Interviewer: The target is Protein mother of ft and tf 1, from Lamiales.

Target sequence: MGRVIGDVLDMFVSVAELAVQYDGKEISNGSDVKPSSAAQPPRLRIRGSANNFYTLVMVDPDAPSPSQPTLREWLHWLVIDIPGGGDASEGKEIMPYMGPQPPSGTHRYVFAAFRQNGIMEAVARRPVERSHFNTRRFASENEMAIPAAALFFHSHREQRRSL

Starting nanobody, numbered sequentially along the chain: QVQLVESGGGLVQSGDSLRLSCTASGRTSSINNMGWYRQAPGKRRELVADIINNVFPVYADSVKGRFTISRDNTKDTVYLQMNSLKPEDTAVYYCNAFNGDDYKEYWGKGTQVTVSS

This is the structural model for those sequences.
């Protein structure tokens, strides 16, 4: 988690858990995931109180490249109203899923879940573009300033296998 | 700037085949992928097939074995061969590309596919 603190999130204490699977394989913090394995939305469960709703963001803080991240952050997915204990597919998709497509370098892909103050149905300052998304500002504007859980993985341009 | 133009949609009967095509024009040299999404009325736009890094085809589970995506390496054109069509395949089919040069996602205007029973 230290690798995403500062770039995407402020310091926090986890009060929920993210369980993320691509192609039936659960990923852990810092895993490598191929773009082809992440082309479709993952199965993503938020393990938190069933009485709560959660907002999920997925962002790339390393766009277009880790050395010159001039588009930080790139918004890959935004889903609201996910019930605690439920899957992201049970929520309302505000920004459609876009899988990793890093043209160069190894990028971080960060899932962050925020506890909502109740069902939202819409968001303040709905994003219309994916570039220059500010996770902290978005969370603050929607009264969710403290993350409940986070998880990240790495992905890079997929290469053909050699003989 | 990239423009995507789809063709090949239409009205067919269950069990029929269609072939969609999509041609990219403009600044196409750094296109990372080209592929197809679809959207039925009242549903989310969903991935149908994509060619990751112009090499690695991926498919939605609902179309595996029936649909085949391919690319003409010389023409910036992607094809979707749709066999054994079902009424559930009825949707607007959108071409999609991601261009690494400008770091932008591009969409075609879509082509309607309607499969009657």
């Amino acid at each position: 988690m230290g690798r995403v603190i500062g770039d995407v999130l402020d310091m926090f204490v986890s009060v929920a858990e993210l369980a993320v699977q691509y192609d039936g394989k659960e990923i852990s913090n810092g895993s490598d995931v191929k773009p082809s394995s992440a082309a479709q939305p993952p199965r993503l469960r938020i393990r938190g109180s069933a009485n709560n709703f959660y907002t999920l963001v997925m962002v790339d803080p390393d766009a277009p490249s880790p050395s010159q991240p001039t588009l930080r952050e790139w918004l890959h997915w935004l889903v609201i109203d996910i019930p605690g204990g439920g899957d992201a597919s049970e929520g309302k998709e505000i920004m459609p899923y876009m899988g990793p497509q890093p043209p160069s370098g190894t990028h971080r892909y960060v899932f962050a879940a925020f506890r909502q103050n109740g069902i939202m149905e819409a968001v303040a300052r709905r994003p219309v573009e994916r570039s220059h998304f500010n996770t902290r500002r978005f969370a603050s504007e929607n009264e969710m300033a403290i993350p409940a859980a986070a998880l990240f993985f790495h992905s890079h341009r997929e290469q053909r296998r050699s003989l | 700037q990239v423009q995507l133009v789809e063709s090949g949609g239409g009205l067919v009967q269950s069990g029929d085949s269609l072939r969609l095509s999509c041609t990219a024009s403009g600044r196409t040299s750094s296109i990372n992928n080209m592929g197809w999404y679809r959207q039925a009325p009242g549903k989310r736009r969903e991935l149908v097939a994509d060619i990751i890094n112009n090499v690695f085809p991926v498919y939605a589970d609902s179309v595996k074995g029936r649909f085949t995506i391919s690319r003409d390496n010389t023409k910036d054109t992607v094809y979707l061969q749709m066999n054994s069509l079902k009424p559930e395949d009825t949707a607007v089919y959108y071409c999609n590309a991601f261009n690494g040069d400008d770091y932008k996602e591009y969409w075609g205007k879509g082509t309607q596919v309607t499969v009657s029973s």

Designer: All structures and effects on binding here are computed predictions, not measurements.

Interviewer: In the binder, Asn32 in CDR1 hydrogen-bonds to the backbone of target Gln101 and rests on Pro103, while Phe56 in CDR2 lies against target Glu158 and Gln159. Does N32D+F56W make binding less effective?

Designer: Yes, far less, by prediction. The binder shifts, Asp32 has no lasting contact, and Trp56 lies against target Gln101 instead. Either the new charge or the larger ring could be responsible.

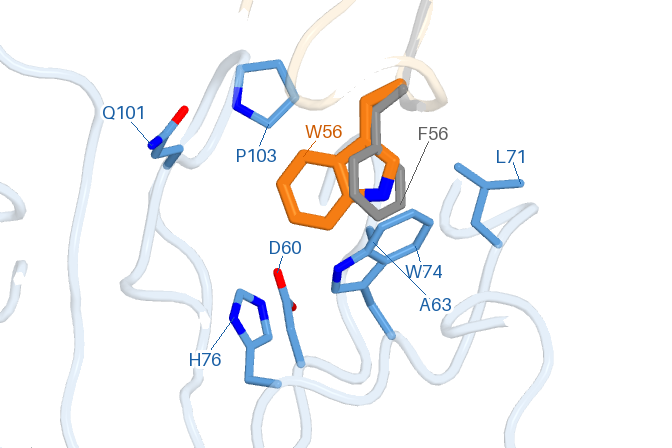
F56W with the old binder laid onto the new pose, showing the old side chain in gray, the new in orange, and target residues including Trp74 and Gln101 in blue. These views use one predicted model apiece and draw its polar contacts as dashes; some don't hold up in repeat predictions, and the text doesn't count them.

Interviewer: Binder Phe98, in CDR3, sits against target Met98 and Gln101. Would F56Y+F98N, which also alters the ring beside target Glu158 and Gln159, be a step backward?

Designer: Yes, a long one: predicted binding worsens and no reliable binding arrangement emerges. Asparagine gives up a hydrophobic ring that plausibly suits methionine, but tyrosine's added hydroxyl may also matter.

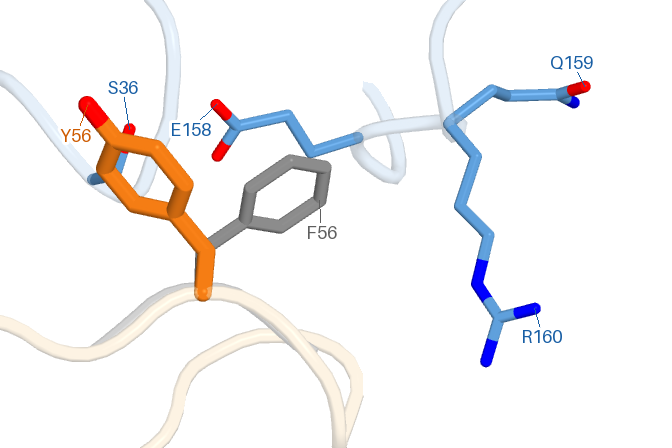
F56Y overlaid on the earlier pose, near target Glu158, Gln159 and Arg160.

Interviewer: Binder Lys104, in CDR3, only grazes target Trp74. Does F98N+K104E, again replacing the ring on target Met98 and Gln101, weaken binding?

Designer: It does, severely, in the prediction, and the binder's placement is uncertain. Both variants containing F98N fare badly, which casts suspicion on it, though here a charge reversal comes along too.

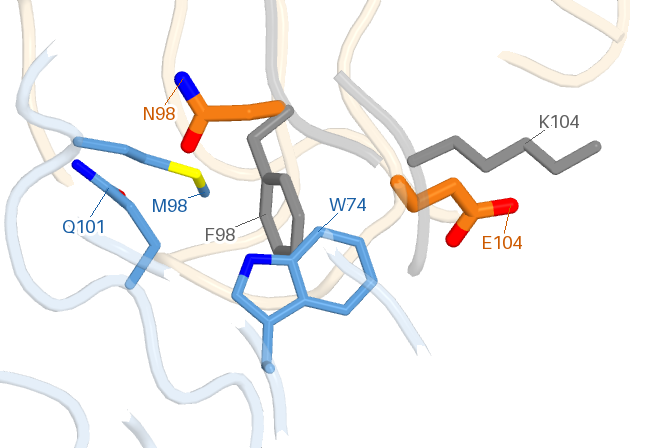
F98N+K104E overlaid on the earlier pose, near target Trp74, Met98 and Gln101.

Interviewer: Binder Tyr103, in CDR3, nestles among target Ala63, Pro64, Leu71, Trp74 and Pro103. With Phe56 on target Glu158 and Gln159, how does F56Y+Y103F look for binding?

Designer: Poor; predicted binding deteriorates sharply, with no dependable pose. One ring gains a hydroxyl and the other loses one, and I can't separate their effects.

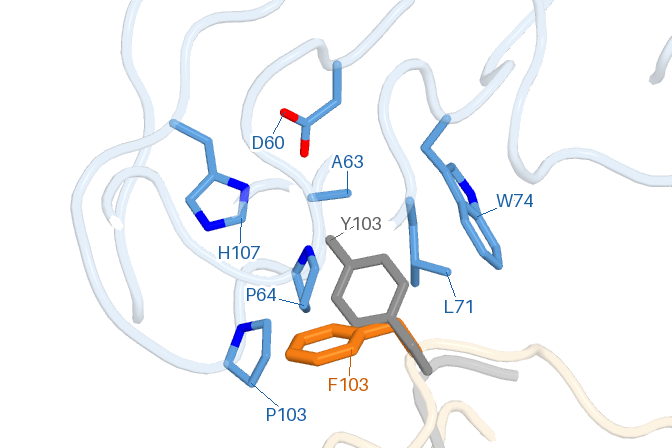
Y103F overlaid on the earlier pose, among target residues including Pro64, Leu71 and Trp74.

Interviewer: Binder Asn33, in CDR1, leans on target Gln101. Does N33A make the binder less effective?

Designer: Yes, it is predicted to be much less effective, and the complex no longer has a convincing arrangement. Asparagine's amide may support the contact with glutamine or shape the binder's loop, which a methyl group wouldn't do in the same way.

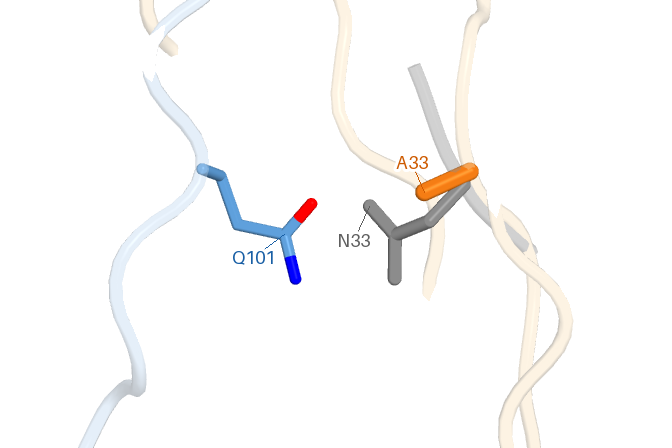
N33A overlaid on the earlier pose, beside target Gln101.

Interviewer: Binder Asn53, in CDR2, touches target Arg157 and Glu158 and hydrogen-bonds to the latter's backbone. Would N33Y+N53Y, also changing the contact with target Gln101, be a step backward?

Designer: Yes, computed binding worsens greatly, and no trustworthy pose remains. Bulky rings may not fit where small amides sat, although either substitution could be the cause.

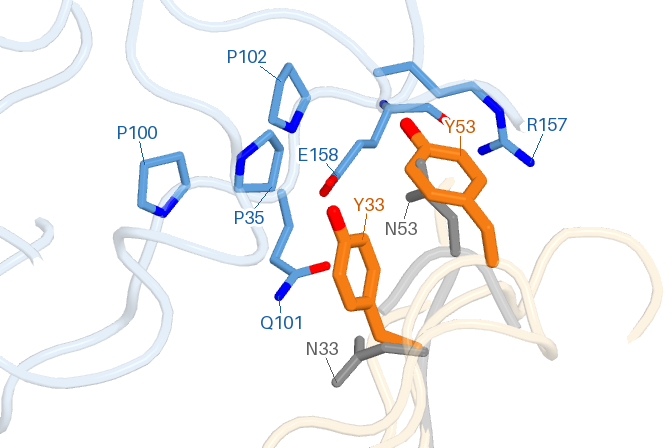
N33Y+N53Y overlaid on the earlier pose, near target Gln101, Arg157 and Glu158.

Interviewer: Neither binder Ser30 in CDR1 nor Asn99 in CDR3 keeps a contact with the target. Does S30G+N99S weaken binding?

Designer: No, it is predicted to strengthen it, and this variant becomes the incumbent. The new residues also make no persistent contact, but binder Asn32 gains a hydrogen bond to target Gln101. Glycine's flexibility or serine's smaller size may let the loops settle better; neither can be credited alone.

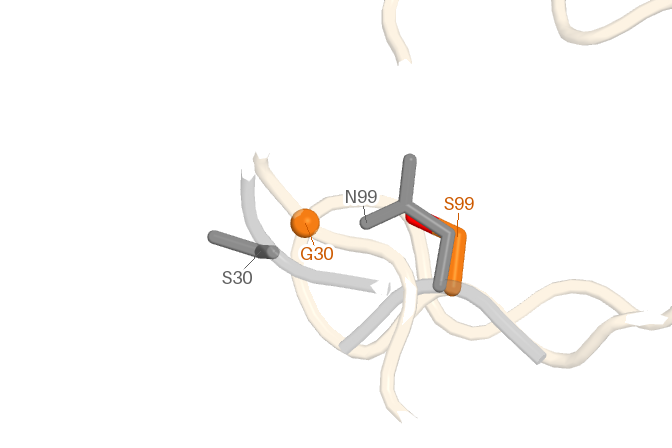
S30G+N99S, with no target residue close enough to be drawn.

Interviewer: In this incumbent, Asn53 rests on target Arg157 and bonds to the backbone of Glu158. How does N53R look for binding?

Designer: Very poor, as modelled. The binder adopts a different pose, with Arg53 merely brushing target Ala39 and Gln40. A long side chain probably can't reproduce asparagine's short reach to that backbone, and target Arg157 may repel it.

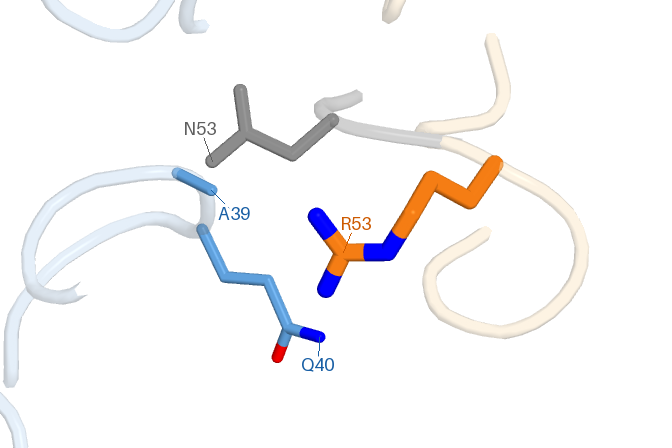
N53R with the old binder laid onto the new pose, near target Ala39 and Gln40.

Interviewer: Binder Ile52, in CDR2, sits against Ser36 in a target helix. Does I52F make the binder less effective?

Designer: Yes, expected binding drops steeply, and the pose becomes unreliable. Both side chains are hydrophobic, so I suspect shape: the helix may leave room for a compact branch but not a broad ring.

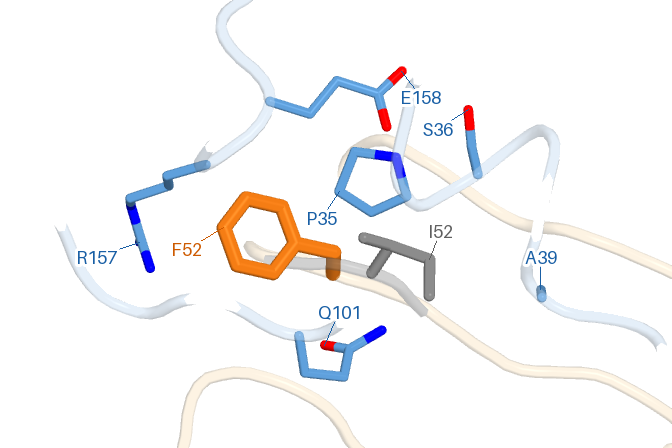
I52F overlaid on the earlier pose, near target Pro35, Ser36 and Ala39.

Interviewer: Would Y103D be a step backward, at the binder ring that meets target Ala63, Pro64, Leu71, Trp74 and Pro103?

Designer: Yes, a major one in the prediction, leaving no credible placement. That patch is largely nonpolar. Aspartate would cover little of it, and burying its charge is likely costly.

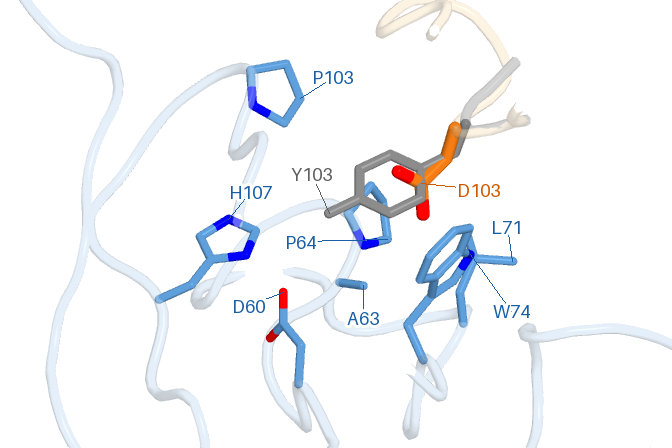
Y103D overlaid on the earlier pose, among target residues including Ala63, Leu71 and Trp74.

Interviewer: Does N53E weaken binding, given binder Asn53's contact with target Arg157 and its bond to the Glu158 backbone?

Designer: Yes, drastically, by prediction. The pose shifts and Glu53 finds no stable partner. Binder Glu105 gains contact with target Arg130, but Asn32 loses a hydrogen bond to target Arg157, Leu47 leaves target Gln40, and Phe56 leaves target Arg160. Both charges fare badly here, suggesting that the site needs a short, neutral hydrogen-bonding group.

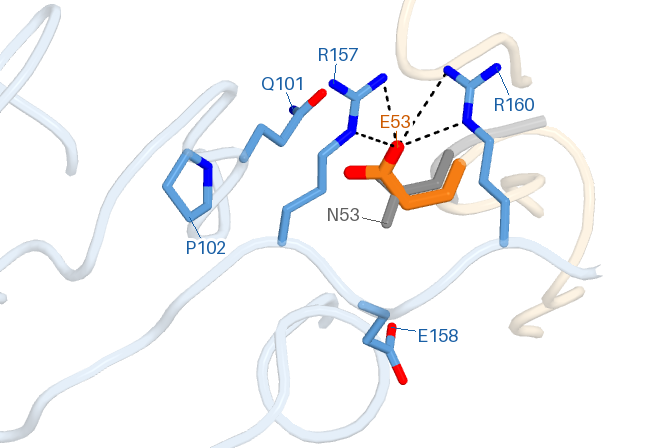
N53E near target Arg157, Glu158 and Arg160.

Interviewer: In CDR2, binder Asp50 just skims target Gln101, and the backbone of Tyr59 hydrogen-bonds to target Gln40. How does D50E+Y59N look for binding?

Designer: Poor; modelled binding falls a long way, with no settled pose. Asparagine could in principle keep a backbone bond, and Asp50 contributes little contact, so the contacts don't explain this result.

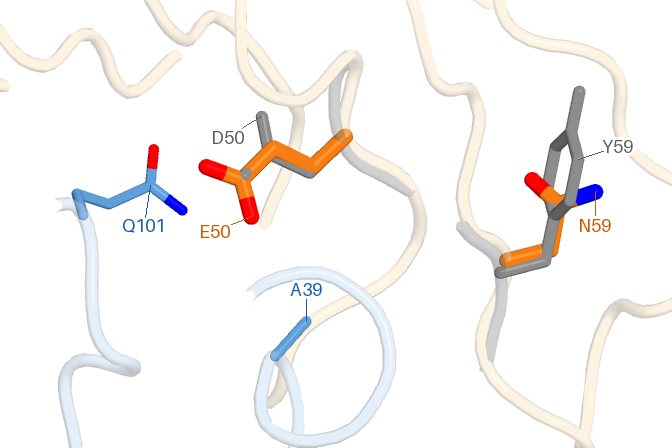
D50E+Y59N overlaid on the earlier pose, near target Ala39 and Gln101.

Interviewer: Does Y103Q, putting a neutral amide where the binder's tyrosine meets the target patch around Leu71 and Trp74, make it less effective?

Designer: Yes, predicted binding is far weaker, and the arrangement is again doubtful. So aspartate's charge is probably not the whole problem; the missing ring seems important. The phenylalanine variant carried another substitution, so whether the hydroxyl is also needed stays open.

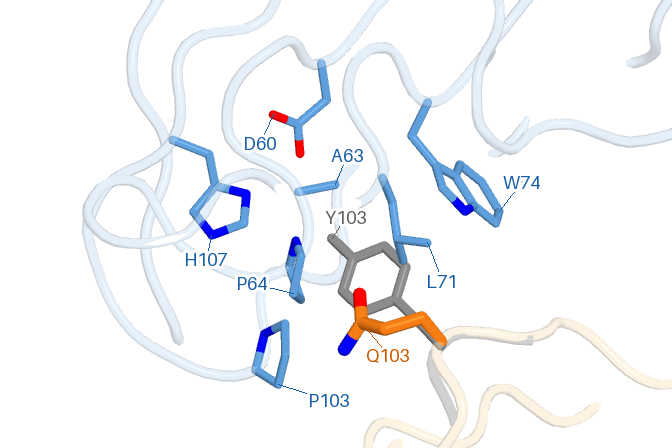
Y103Q overlaid on the earlier pose, among target residues including Leu71, Trp74 and Pro103.

Interviewer: Binder Asp101, in CDR3, has no regular contact with the target. Would D101A be a step backward?

Designer: No, a step forward in predicted binding, and it joins S30G+N99S in the incumbent. Ala101 makes no consistent contact either. Binder Arg44, in the framework, gains a salt bridge with target Glu93 but loses a hydrogen bond to the target's Ser89 backbone, and binder Asn32 loses its bond to target Arg157. The benefit looks indirect, perhaps through loop shape or the removal of negative charge.

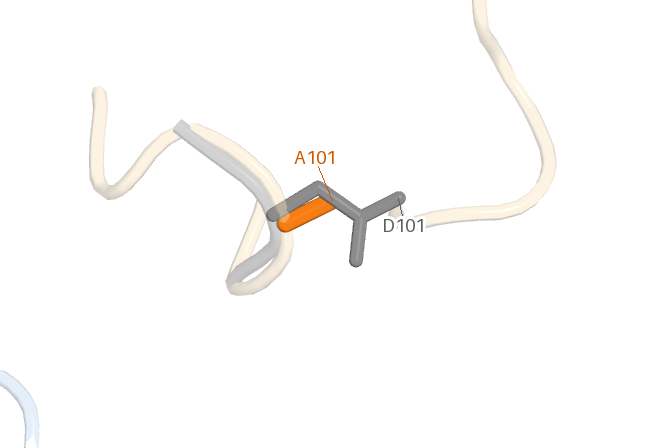
D101A, with no target residue near enough to be shown.

Interviewer: Does F98I weaken binding, swapping the binder's ring on target Met98 and Gln101 for a branched hydrophobic chain?

Designer: Yes, by a wide predicted margin. In a different pose, Ile98 still touches target Met98 but meets Arg130 instead of Gln101. Together with the asparagine variants, this suggests that the flat ring matters beyond hydrophobicity alone.

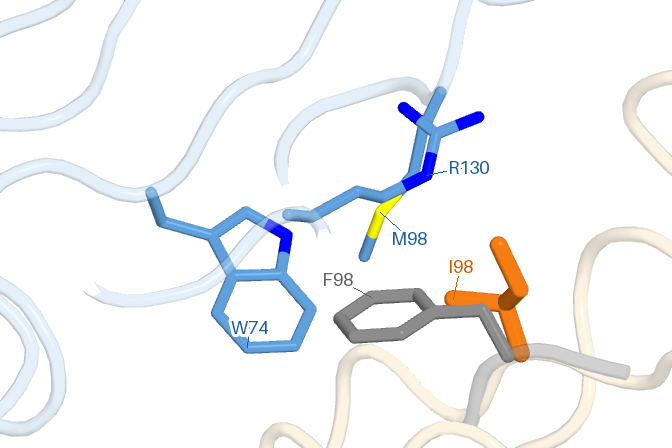
F98I with the old binder laid onto the new pose, near target Trp74, Met98 and Arg130.

Interviewer: How does N33L look for binding, at the binder asparagine beside target Gln101?

Designer: Poor; computed binding is much worse, and the binder has no clear placement. Leucine is close to asparagine in size but nonpolar. With the alanine and tyrosine variants also faring badly, I infer a need for the small polar amide.

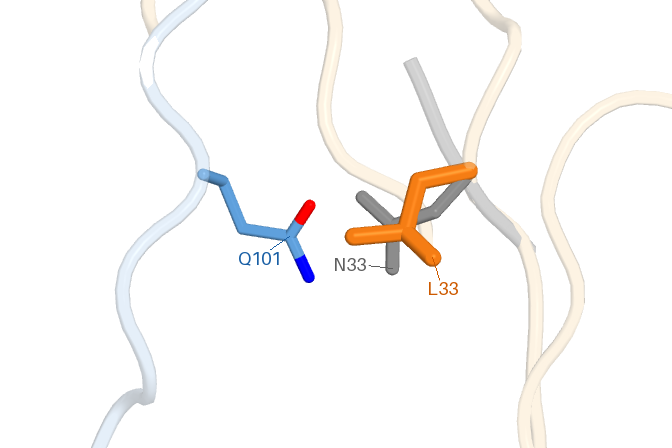
N33L overlaid on the earlier pose, beside target Gln101.

Interviewer: Which design comes out best overall?

Designer: The one carrying S30G+N99S+D101A. It is predicted to bind far better than the starting nanobody, with a confidently modelled interface.

Its sequence: QVQLVESGGGLVQSGDSLRLSCTASGRTSGINNMGWYRQAPGKRRELVADIINNVFPVYADSVKGRFTISRDNTKDTVYLQMNSLKPEDTAVYYCNAFSGADYKEYWGKGTQVTVSS

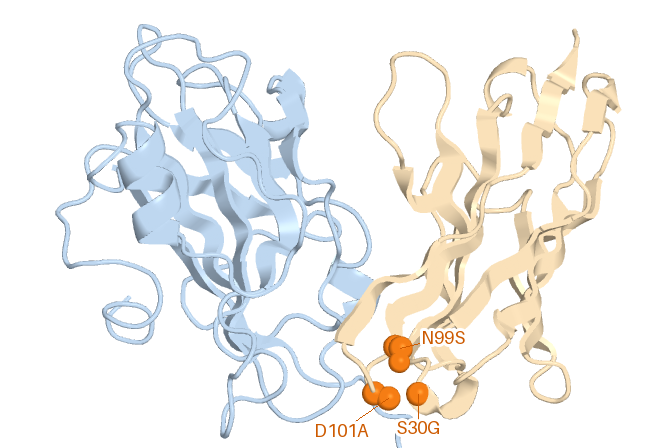
The whole final complex, with the target pale blue, the binder pale orange and side chains that differ from the start as orange spheres.

Interviewer: What does this target want from a binder?

Designer: The predictions favor aromatic rings at binder Tyr103, on the nonpolar target patch around Leu71 and Trp74, and at Phe98, against target Met98 and Gln101. They favor small neutral amides at Asn33, beside target Gln101, and Asn53, at the target's Glu158 backbone, and compact Ile52 against target Ser36.

Binder Asn32 bonds to the target's Gln101 backbone and Phe56 covers target Glu158 through Arg160, though neither is changed in isolation. Binder Arg44 and Glu105 form salt bridges with target Glu93 and Arg130, respectively, while Leu47, Val58 and Tyr59 meet the target stretch from Ser36 to Gln40.

On the binder, the predictions argue against losing the rings at 98 and 103, adding bulk at 52, placing long charged chains at 53, or making 33 nonpolar. They favor keeping those contacts and using smaller, neutral residues at loop positions 30, 99 and 101, which lie off the contact surface.